Substitutions in a nanobody designed against ribosomal processing cysteine protease Prp

The target is ribosomal processing cysteine protease Prp from Bacillota.

Target sequence: MISVAITKRNNQYYSILFDGHAGYDDAGYDIVCSAVSVLVLNTINSIEKFTDDAMTTEFVEEDGHIFTTFPESLSEKSQVLLDAMLLGLEEIQKQYGDEYISLLYKEV

Starting nanobody, numbered sequentially along the chain: EVQLVESGGGLVQAGGSLGLSCSASGLTVRDSSTGWYRQAPGKQREFVARIFALDEEVYADTVKGRFTISRDNAKNTVYLQMNSLKPEDTAVYYCSSIDRNQNRYWGQGTLVTVSS

Co-folded model of the target and the binder:
Amino acid sequence: MISVAITKRNNQYYSILFDGHAGYDDAGYDIVCSAVSVLVLNTINSIEKFTDDAMTTEFVEEDGHIFTTFPESLSEKSQVLLDAMLLGLEEIQKQYGDEYISLLYKEV
Amino acid sequence: EVQLVESGGGLVQAGGSLGLSCSASGLTVRDSSTGWYRQAPGKQREFVARIFALDEEVYADTVKGRFTISRDNAKNTVYLQMNSLKPEDTAVYYCSSIDRNQNRYWGQGTLVTVSS
């Protein structure tokens, strides 16, 4: 199961944890994993490219882990990019179901 | 020179508990991503648990709710508390850390045997 945990603090994005470990030969998991990982990575890369917002990302590619944190306030551009990412993730979950992708929303 | 040294392995009965330690030198566990992996005889090494720089944790589905990863930055050590152990948890357990430059380091492993 692919999982994405989104943490907010004071109604603002604080961190994203992507866990894409499948370990199985199900083509449906491969498709969902690819779609989710591209969506997460494109969002991270867009924030880095188009904004000056503070952001730190840890990658563990062989385990399929991405952990990104936002230690400071985010610009409107980053908020829109992250909202667009969530829209895409929610649509993937709706199409494939909770057995393929888990979205967890946390407030700290 | 980076070294990771696992300790705490041993023989334990099913349903029991065991705590593993991974002591690091040459890198700072506060600034790195540290994970536990295991390899049973005749099987590929598999991911068990990982702790990230802000103490965010990820677990393999097979160990969720039974295992807890933690970190003590003052001792430069990462721990794996294993509860409700099963015979299928029998393996050599390795710790591995990835630094900010994406260099990966491995310990030599510690054997855990869970008897029925």
């Amino acid at each position: 199961m692919i999982s994405v945990a989104i943490t907010k603090r004071n109604n603002q994005y604080y961190s994203i944890l992507f866990d894409g470990h499948a370990g199985y030969d199900d083509a449906g998991y491969d498709i969902v994993c690819s779609a989710v990982s591209v969506l997460v990575l494109n969002t991270i890369n867009s924030i880095e490219k188009f904004t000056d917002d503070a952001m730190t990302t840890e990658f563990v590619e062989e385990d399929g882990h991405i952990f990104t944190t936002f230690p400071e306030s985010l610009s409107e551009k980053s908020q829109v990019l992250l909202d667009a990412m969530l829209l895409g993730l929610e649509e993937i979950q709706k199409q494939y179901g909770d057995e393929y992708i888990s979205l967890l929303y946390k407030e700290v | 020179e980076v070294q990771l040294v696992e300790s705490g392995g041993g023989l334990v009965q099913a349903g029991g508990s065991l705590g593993l330690s991974c002591s690091a030198s040459g890198l700072t566990v506060r600034d790195s991503s540290t994970g536990w992996y295991r390899q049973a005889p005749g099987k590929q090494r598999e991911f068990v648990a990982r702790i990230f720089a802000l103490d965010e944790e990820v677990y393999a589905d097979t160990v969720k709710g039974r295992f807890t990863i933690s970190r003590d930055n003052a001792k430069n050590t990462v721990y794996l508390q294993m509860n409700s152990l099963k015979p299928e948890d029998t393996a050599v357990y390795y710790c591995s850390s990835i630094d900010r430059n994406q260099n990966r380091y491995w310990g030599q492993g510690t054997l855990v045997t869970v008897s029925s």

All structures and binding changes described here are computational predictions, not measurements.

The first mutant changes S to A at position 32 of the binder, a CDR1 residue with no steady target contact. Once this substitution is in the sequence, predicted affinity is about the same. A32 only grazes target E58, while binder F47 gains contact with target H21 and binder R104 stops resting against target E62. The serine hydroxyl appears to contribute little, and the starting design remains the running best.

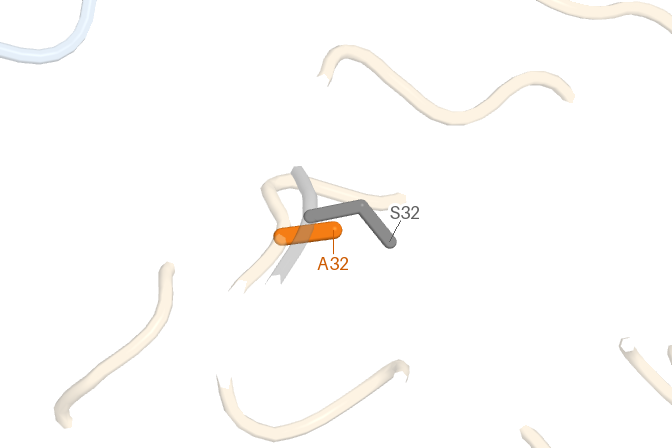
S to A at position 32, with the old side chain gray and the new one orange; target residues, blue in the close-ups, are too distant to appear here. These views use one predicted model apiece and draw its polar contacts as dashes; the text counts only contacts that most of the models share.

The next mutant changes F to I at position 52 in CDR2, where the phenyl ring lies against target L17, E58, H65 and F67. When this substitution is modeled, the complex is strongly destabilized, and no reliable binding arrangement emerges. Isoleucine is also hydrophobic, so the likely problem is shape: a shorter, β-branched side chain cannot cover the same stretch of the target's strands. F52 stays.

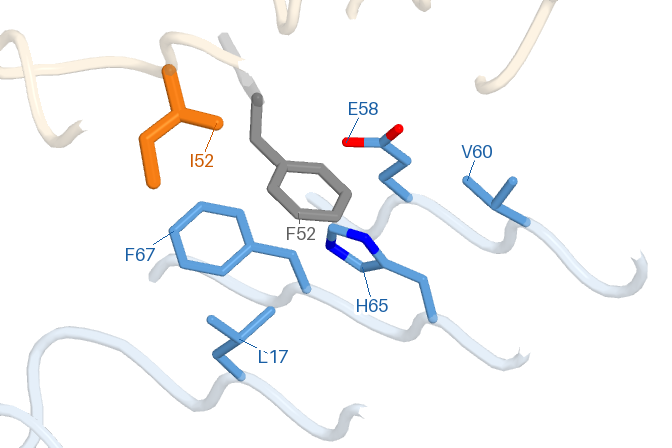
F to I at position 52, with target L17, E58, V60, H65 and F67.

Also in CDR2, L is changed to I at position 54, where the leucine contacts target F67 and T69. Predicted binding after this substitution is reduced. I54 keeps the same partners, but binder F52 loses contact with target H65, and binder R104 no longer lies against target E62. Branching nearer the backbone may shift the loop and disturb the ring at position 52. The leucine is retained.

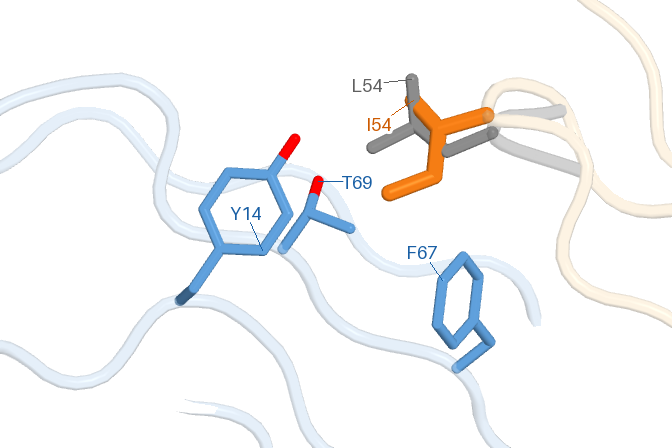
L to I at position 54, with target Y14, F67 and T69.

One mutant combines F to Y at position 52, E to W at position 57 and R to Y at position 104. Binder F52 covers target L17, E58, H65 and F67, binder E57 brushes target L17, and R104 in CDR3 forms a salt bridge with target E62. Carrying these substitutions, the binder is predicted to bind worse than the running best. Y52 keeps most of the ring's contacts, reaches target V60 and hydrogen-bonds to target H65, but W57 stays peripheral and Y104 only skims target F59, V60 and E61. Binder A53 also loses its backbone hydrogen bond to target E58. New hydrogen bonds from binder S33 to target E58 and binder E56 to target T7 apparently do not compensate. No single cause can be identified, and the mutant is dropped.

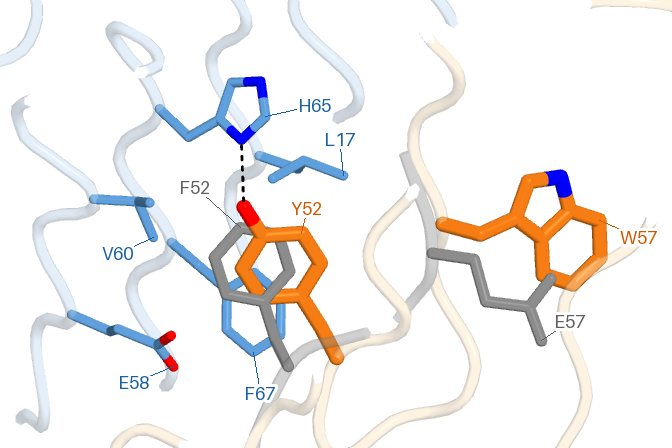
F to Y at position 52 and E to W at position 57, with target L17, E58, V60, H65 and F67.

In CDR3, Q is changed to Y at position 102, where the glutamine makes marginal contact with target F59. The predicted verdict is essentially unchanged binding. Y102 merely brushes target T57 and F59, and binder R50 gains a hydrogen bond to target H65. The ring probably buries too little surface to help, and Q102 remains.

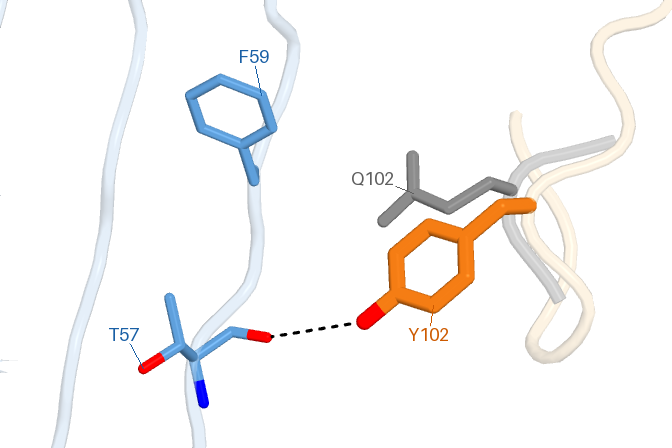
Q to Y at position 102, with target T57 and F59.

The following mutant changes V to L at position 58, a CDR2 residue that rests on target L17, D19 and H65. With leucine in the sequence, affinity is expected to be higher. L58 has the same partners, binder R50 gains a hydrogen bond to target H65, and binder R104 loses its close packing with target E62. The longer side chain plausibly fills the space over these strand residues more completely. This mutant becomes the running best.

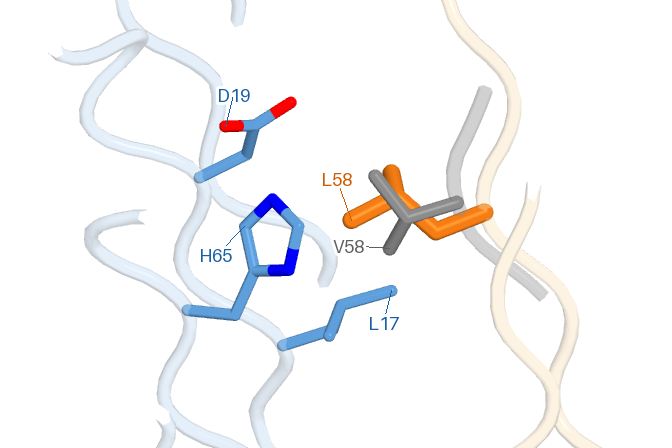
V to L at position 58, with target L17, D19 and H65.

The next substitutions are S to E at position 33, E to R at position 57 and I to V at position 98. Binder S33 in CDR1 lightly touches target E58 and V60, binder E57 grazes target L17, and I98 in CDR3 lies against target V60. When these are modeled together, the complex is greatly destabilized and the binder cannot be placed with confidence. A larger, negatively charged residue at position 33 could crowd and repel target E58, although that substitution is not tested alone. The running best stands.

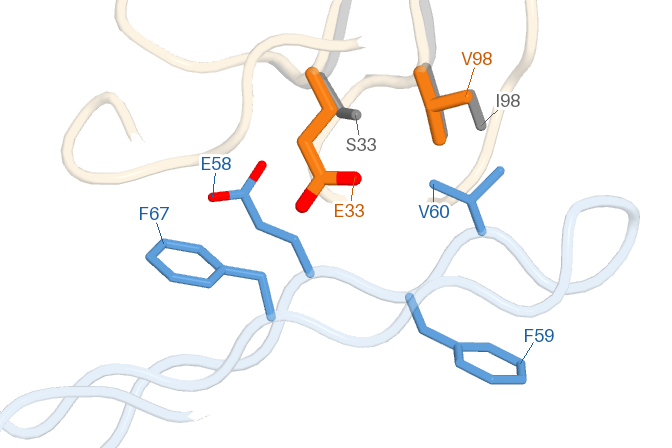
S to E at position 33 and I to V at position 98, laid onto the earlier design's pose, with target E58, F59, V60 and F67.

Another mutant has S to P at position 33, R to G at position 50 and F to V at position 52. Binder S33 sits near target E58 and V60, and F52 covers target L17, E58, H65 and F67. R50 in CDR2 contacts target V60, forms a salt bridge with target D63 and hydrogen-bonds to target H65. Predicted binding after these substitutions is sharply reduced, with no dependable model of the complex. Losing both large side chains probably hollows out the interface, and proline may also distort CDR1. None is kept.

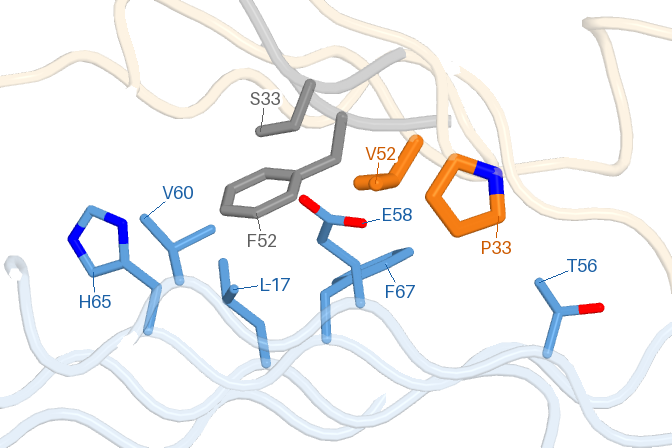
F to V at position 52 and S to P at position 33, with target L17, T56, E58, V60, H65 and F67.

A further mutant combines R to Y at position 50, F to V at position 52 and L to M at position 54. Binder R50 engages target V60, D63 and H65, F52 spans target L17, E58, H65 and F67, and L54 now contacts target Y14 and T69. Carrying these substitutions, the binder is expected to bind worse than the running best. It adopts a different pose, with Y50 against target L17 and H65 and hydrogen-bonded to target E58 and H65. V52 retains only target F67, and M54 scarcely reaches target Y14. The tyrosine seems to take over part of the phenylalanine's role, but without the arginine's salt bridge. The mutant is set aside.

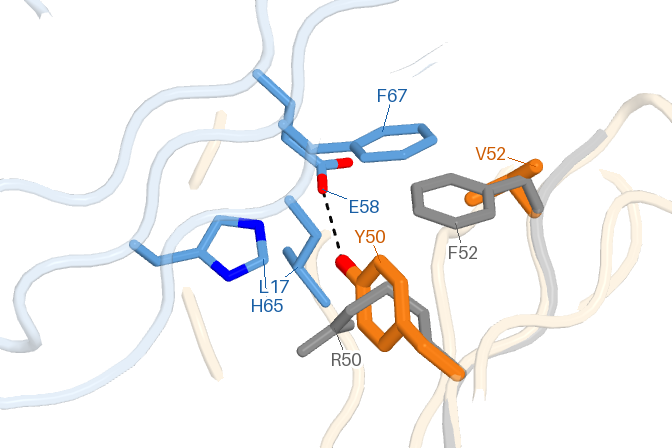
R to Y at position 50 and F to V at position 52, with the old binder laid onto the new pose beside target L17, E58, H65 and F67.

The next mutant has S to A at position 33, A to H at position 53 and I to V at position 98. Binder S33 grazes target E58 and V60, A53 in CDR2 hydrogen-bonds to target E58 through the backbone, and I98 contacts target V60. The computed verdict is improved binding. H53 keeps the backbone bond, lies against target T56, E58, F67 and T69, and adds hydrogen bonds to E58 and T69. A33 and V98 keep their predecessors' contacts. Binder Q102 gains a hydrogen bond to the backbone of target E61, while binder L54 leaves target Y14 and binder E56 loses a salt bridge with target K106. A ring that can also hydrogen-bond should suit this partly polar patch, though the gain cannot be assigned to histidine alone. All three substitutions enter the running best.

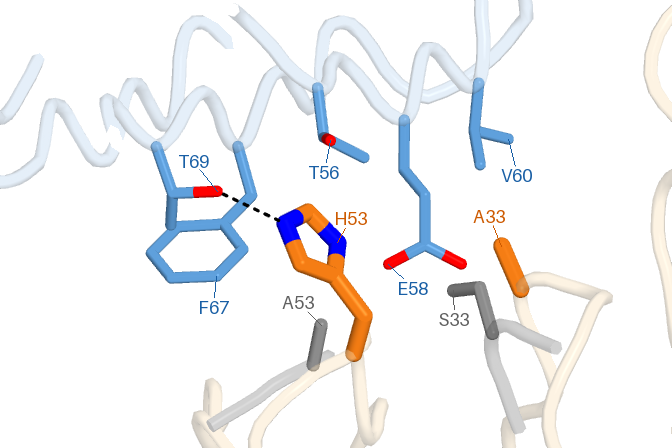
A to H at position 53 and S to A at position 33, with target T56, E58, V60, F67 and T69.

In CDR1, D is changed to T at position 31, which has no consistent target contact. Once threonine is in the sequence, predicted affinity is about the same. T31 makes only glancing contact with target E58, so the position is probably too peripheral for the lost charge to matter. D31 is retained.

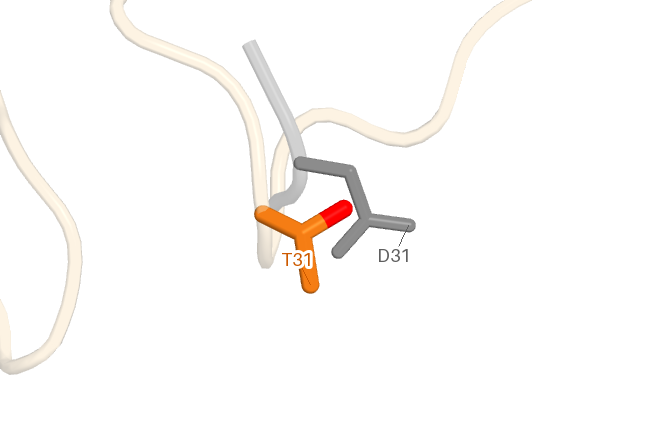
D to T at position 31, with no target residue near enough to be drawn.

The following mutant combines S to A at position 32, E to T at position 57 and R to Q at position 104. Binder S32 now brushes target E58, binder E57 brushes target L17, and R104 forms salt bridges with target E62 and D63. When these substitutions are modeled, the complex is stabilized. A32 and T57 remain marginal, and Q104 hydrogen-bonds to target E62. Binder L58 gains packing against target L17, while binder Q102 loses its bond to target E61. The contacts do not clearly explain the gain, though they suggest that position 104 need not be charged. This mutant becomes the running best.

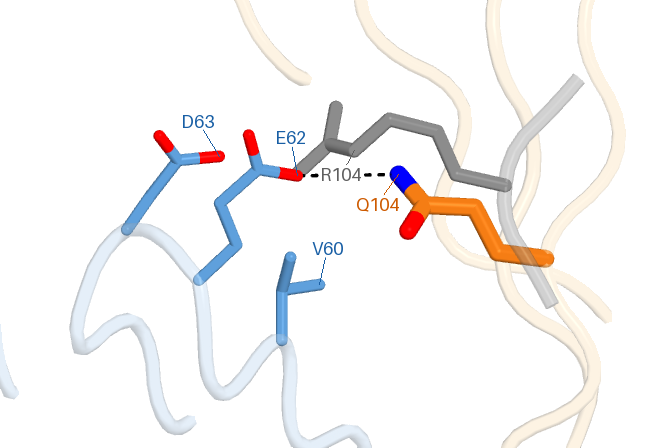
R to Q at position 104, with target V60, E62 and D63.

The next substitutions are H to S at position 53, L to V at position 58 and V to I at position 98. Binder H53 engages target T56, E58, F67 and T69, L58 covers target L17, D19 and H65, and V98 contacts target V60. Predicted binding after these changes is reduced. S53 still hydrogen-bonds to target E58 but loses the ring's other contacts, binder V58 holds only target H65, and I98 stays on target V60. Binder A33 loses its packing and backbone hydrogen bond with target E58, and binder Q102 slips off target F59. Contacts from binder L54 to target Y14 and binder E56 to target K106 return. Smaller side chains at positions 53 and 58 likely leave the strands less well covered, and the mutant is dropped.

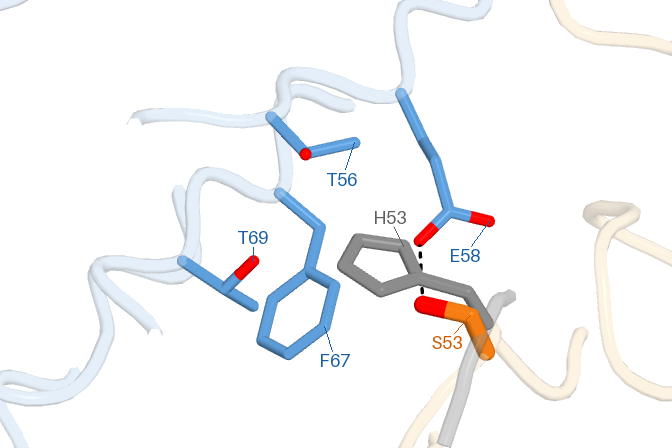
H to S at position 53, with target T56, E58, F67 and T69.

Another mutant changes L to H at position 54, where the leucine now rests on target T69. Carrying histidine, the binder is predicted to bind worse than the running best. H54 only skims target Y14 and T69. Since isoleucine also fares worse here, the site seems to favor the particular shape of leucine, which stays.

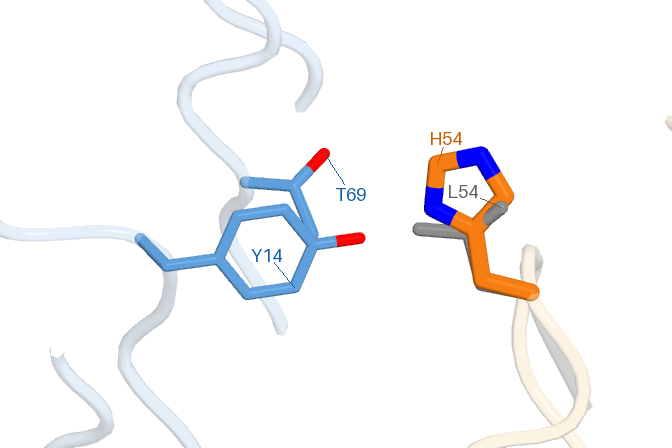
L to H at position 54, with target Y14 and T69.

At position 50, R is changed to T, replacing the side chain that contacts target V60, pairs with target D63 and hydrogen-bonds to target H65. The predicted verdict is greatly reduced binding, and no trustworthy complex is obtained. Threonine is uncharged and probably too short to reach these partners. This isolated substitution supports a central role for R50, which is kept.

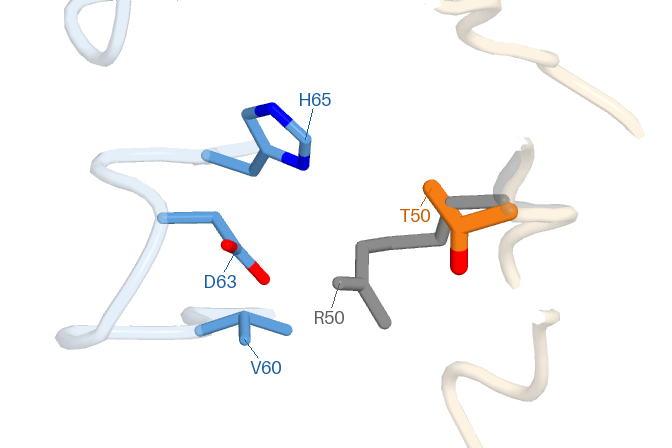
R to T at position 50, laid onto the earlier design's pose, with target V60, D63 and H65.

A CDR2 mutant combines F to Y at position 52, E to W at position 56 and L to N at position 58. All three binder residues contact target L17, with F52 also on target E58, H65 and F67, E56 on target F67, and L58 on target D19 and H65. Once these substitutions are in the sequence, expected affinity is far lower and the binder's placement is uncertain. Tryptophan may crowd the patch while asparagine removes nonpolar cover, but their effects cannot be separated from that of the tyrosine. The running best is unchanged.

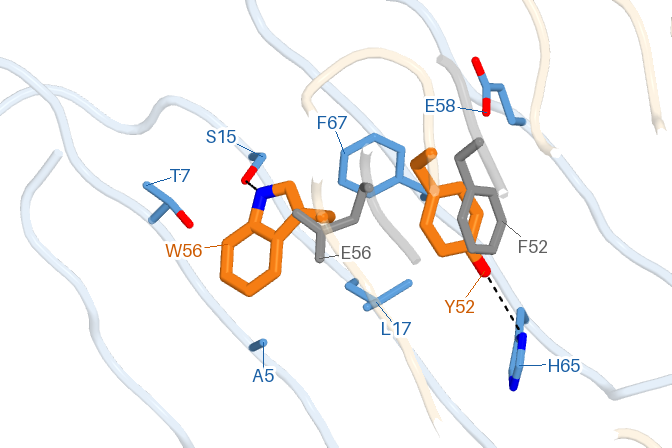
F to Y at position 52 and E to W at position 56, with target residues including L17, E58, H65 and F67.

The best design overall carries A32, A33, H53, T57, L58, V98 and Q104. It is predicted to bind far better than the starting nanobody, and its interface is modeled with confidence.

Final sequence: EVQLVESGGGLVQAGGSLGLSCSASGLTVRDAATGWYRQAPGKQREFVARIFHLDETLYADTVKGRFTISRDNAKNTVYLQMNSLKPEDTAVYYCSSVDRNQNQYWGQGTLVTVSS

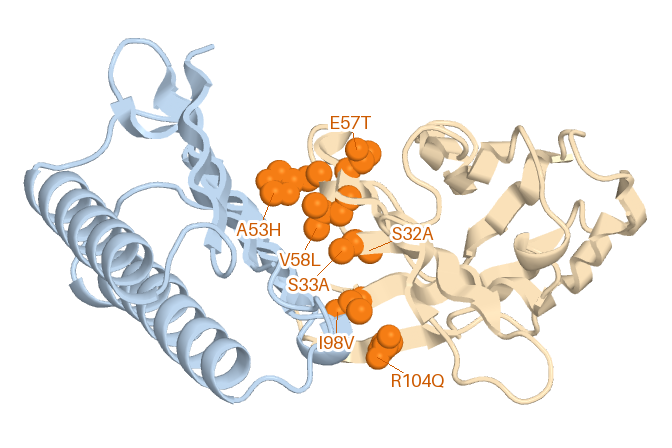
The whole final complex, with the target pale blue, the binder pale orange and side chains that differ from the start as orange spheres.

The predictions favor a binder whose CDR2 covers the target's strands around L17, E58, H65 and F67. This calls for phenylalanine at binder position 52 and leucines at 54 and 58, with binder E56 lying against target L17 and F67. A long, positive arginine at position 50 pairs with target D63, which framework Y37 also hydrogen-bonds, while framework F47 rests on target H65. Histidine at 53, to bond with target E58 and T69, alanine at 33, valine at 98 against target V60, and glutamine at 104 beside target E62 are also favored, although each is supported only in combination. Single substitutions tried at positions 31, 32 and 102 make little difference. The predictions argue against shortening R50, losing the ring at 52 or reshaping L54, and less certainly against glutamate or proline at 33, tyrosine at 52, tryptophan at 56 and asparagine at 58.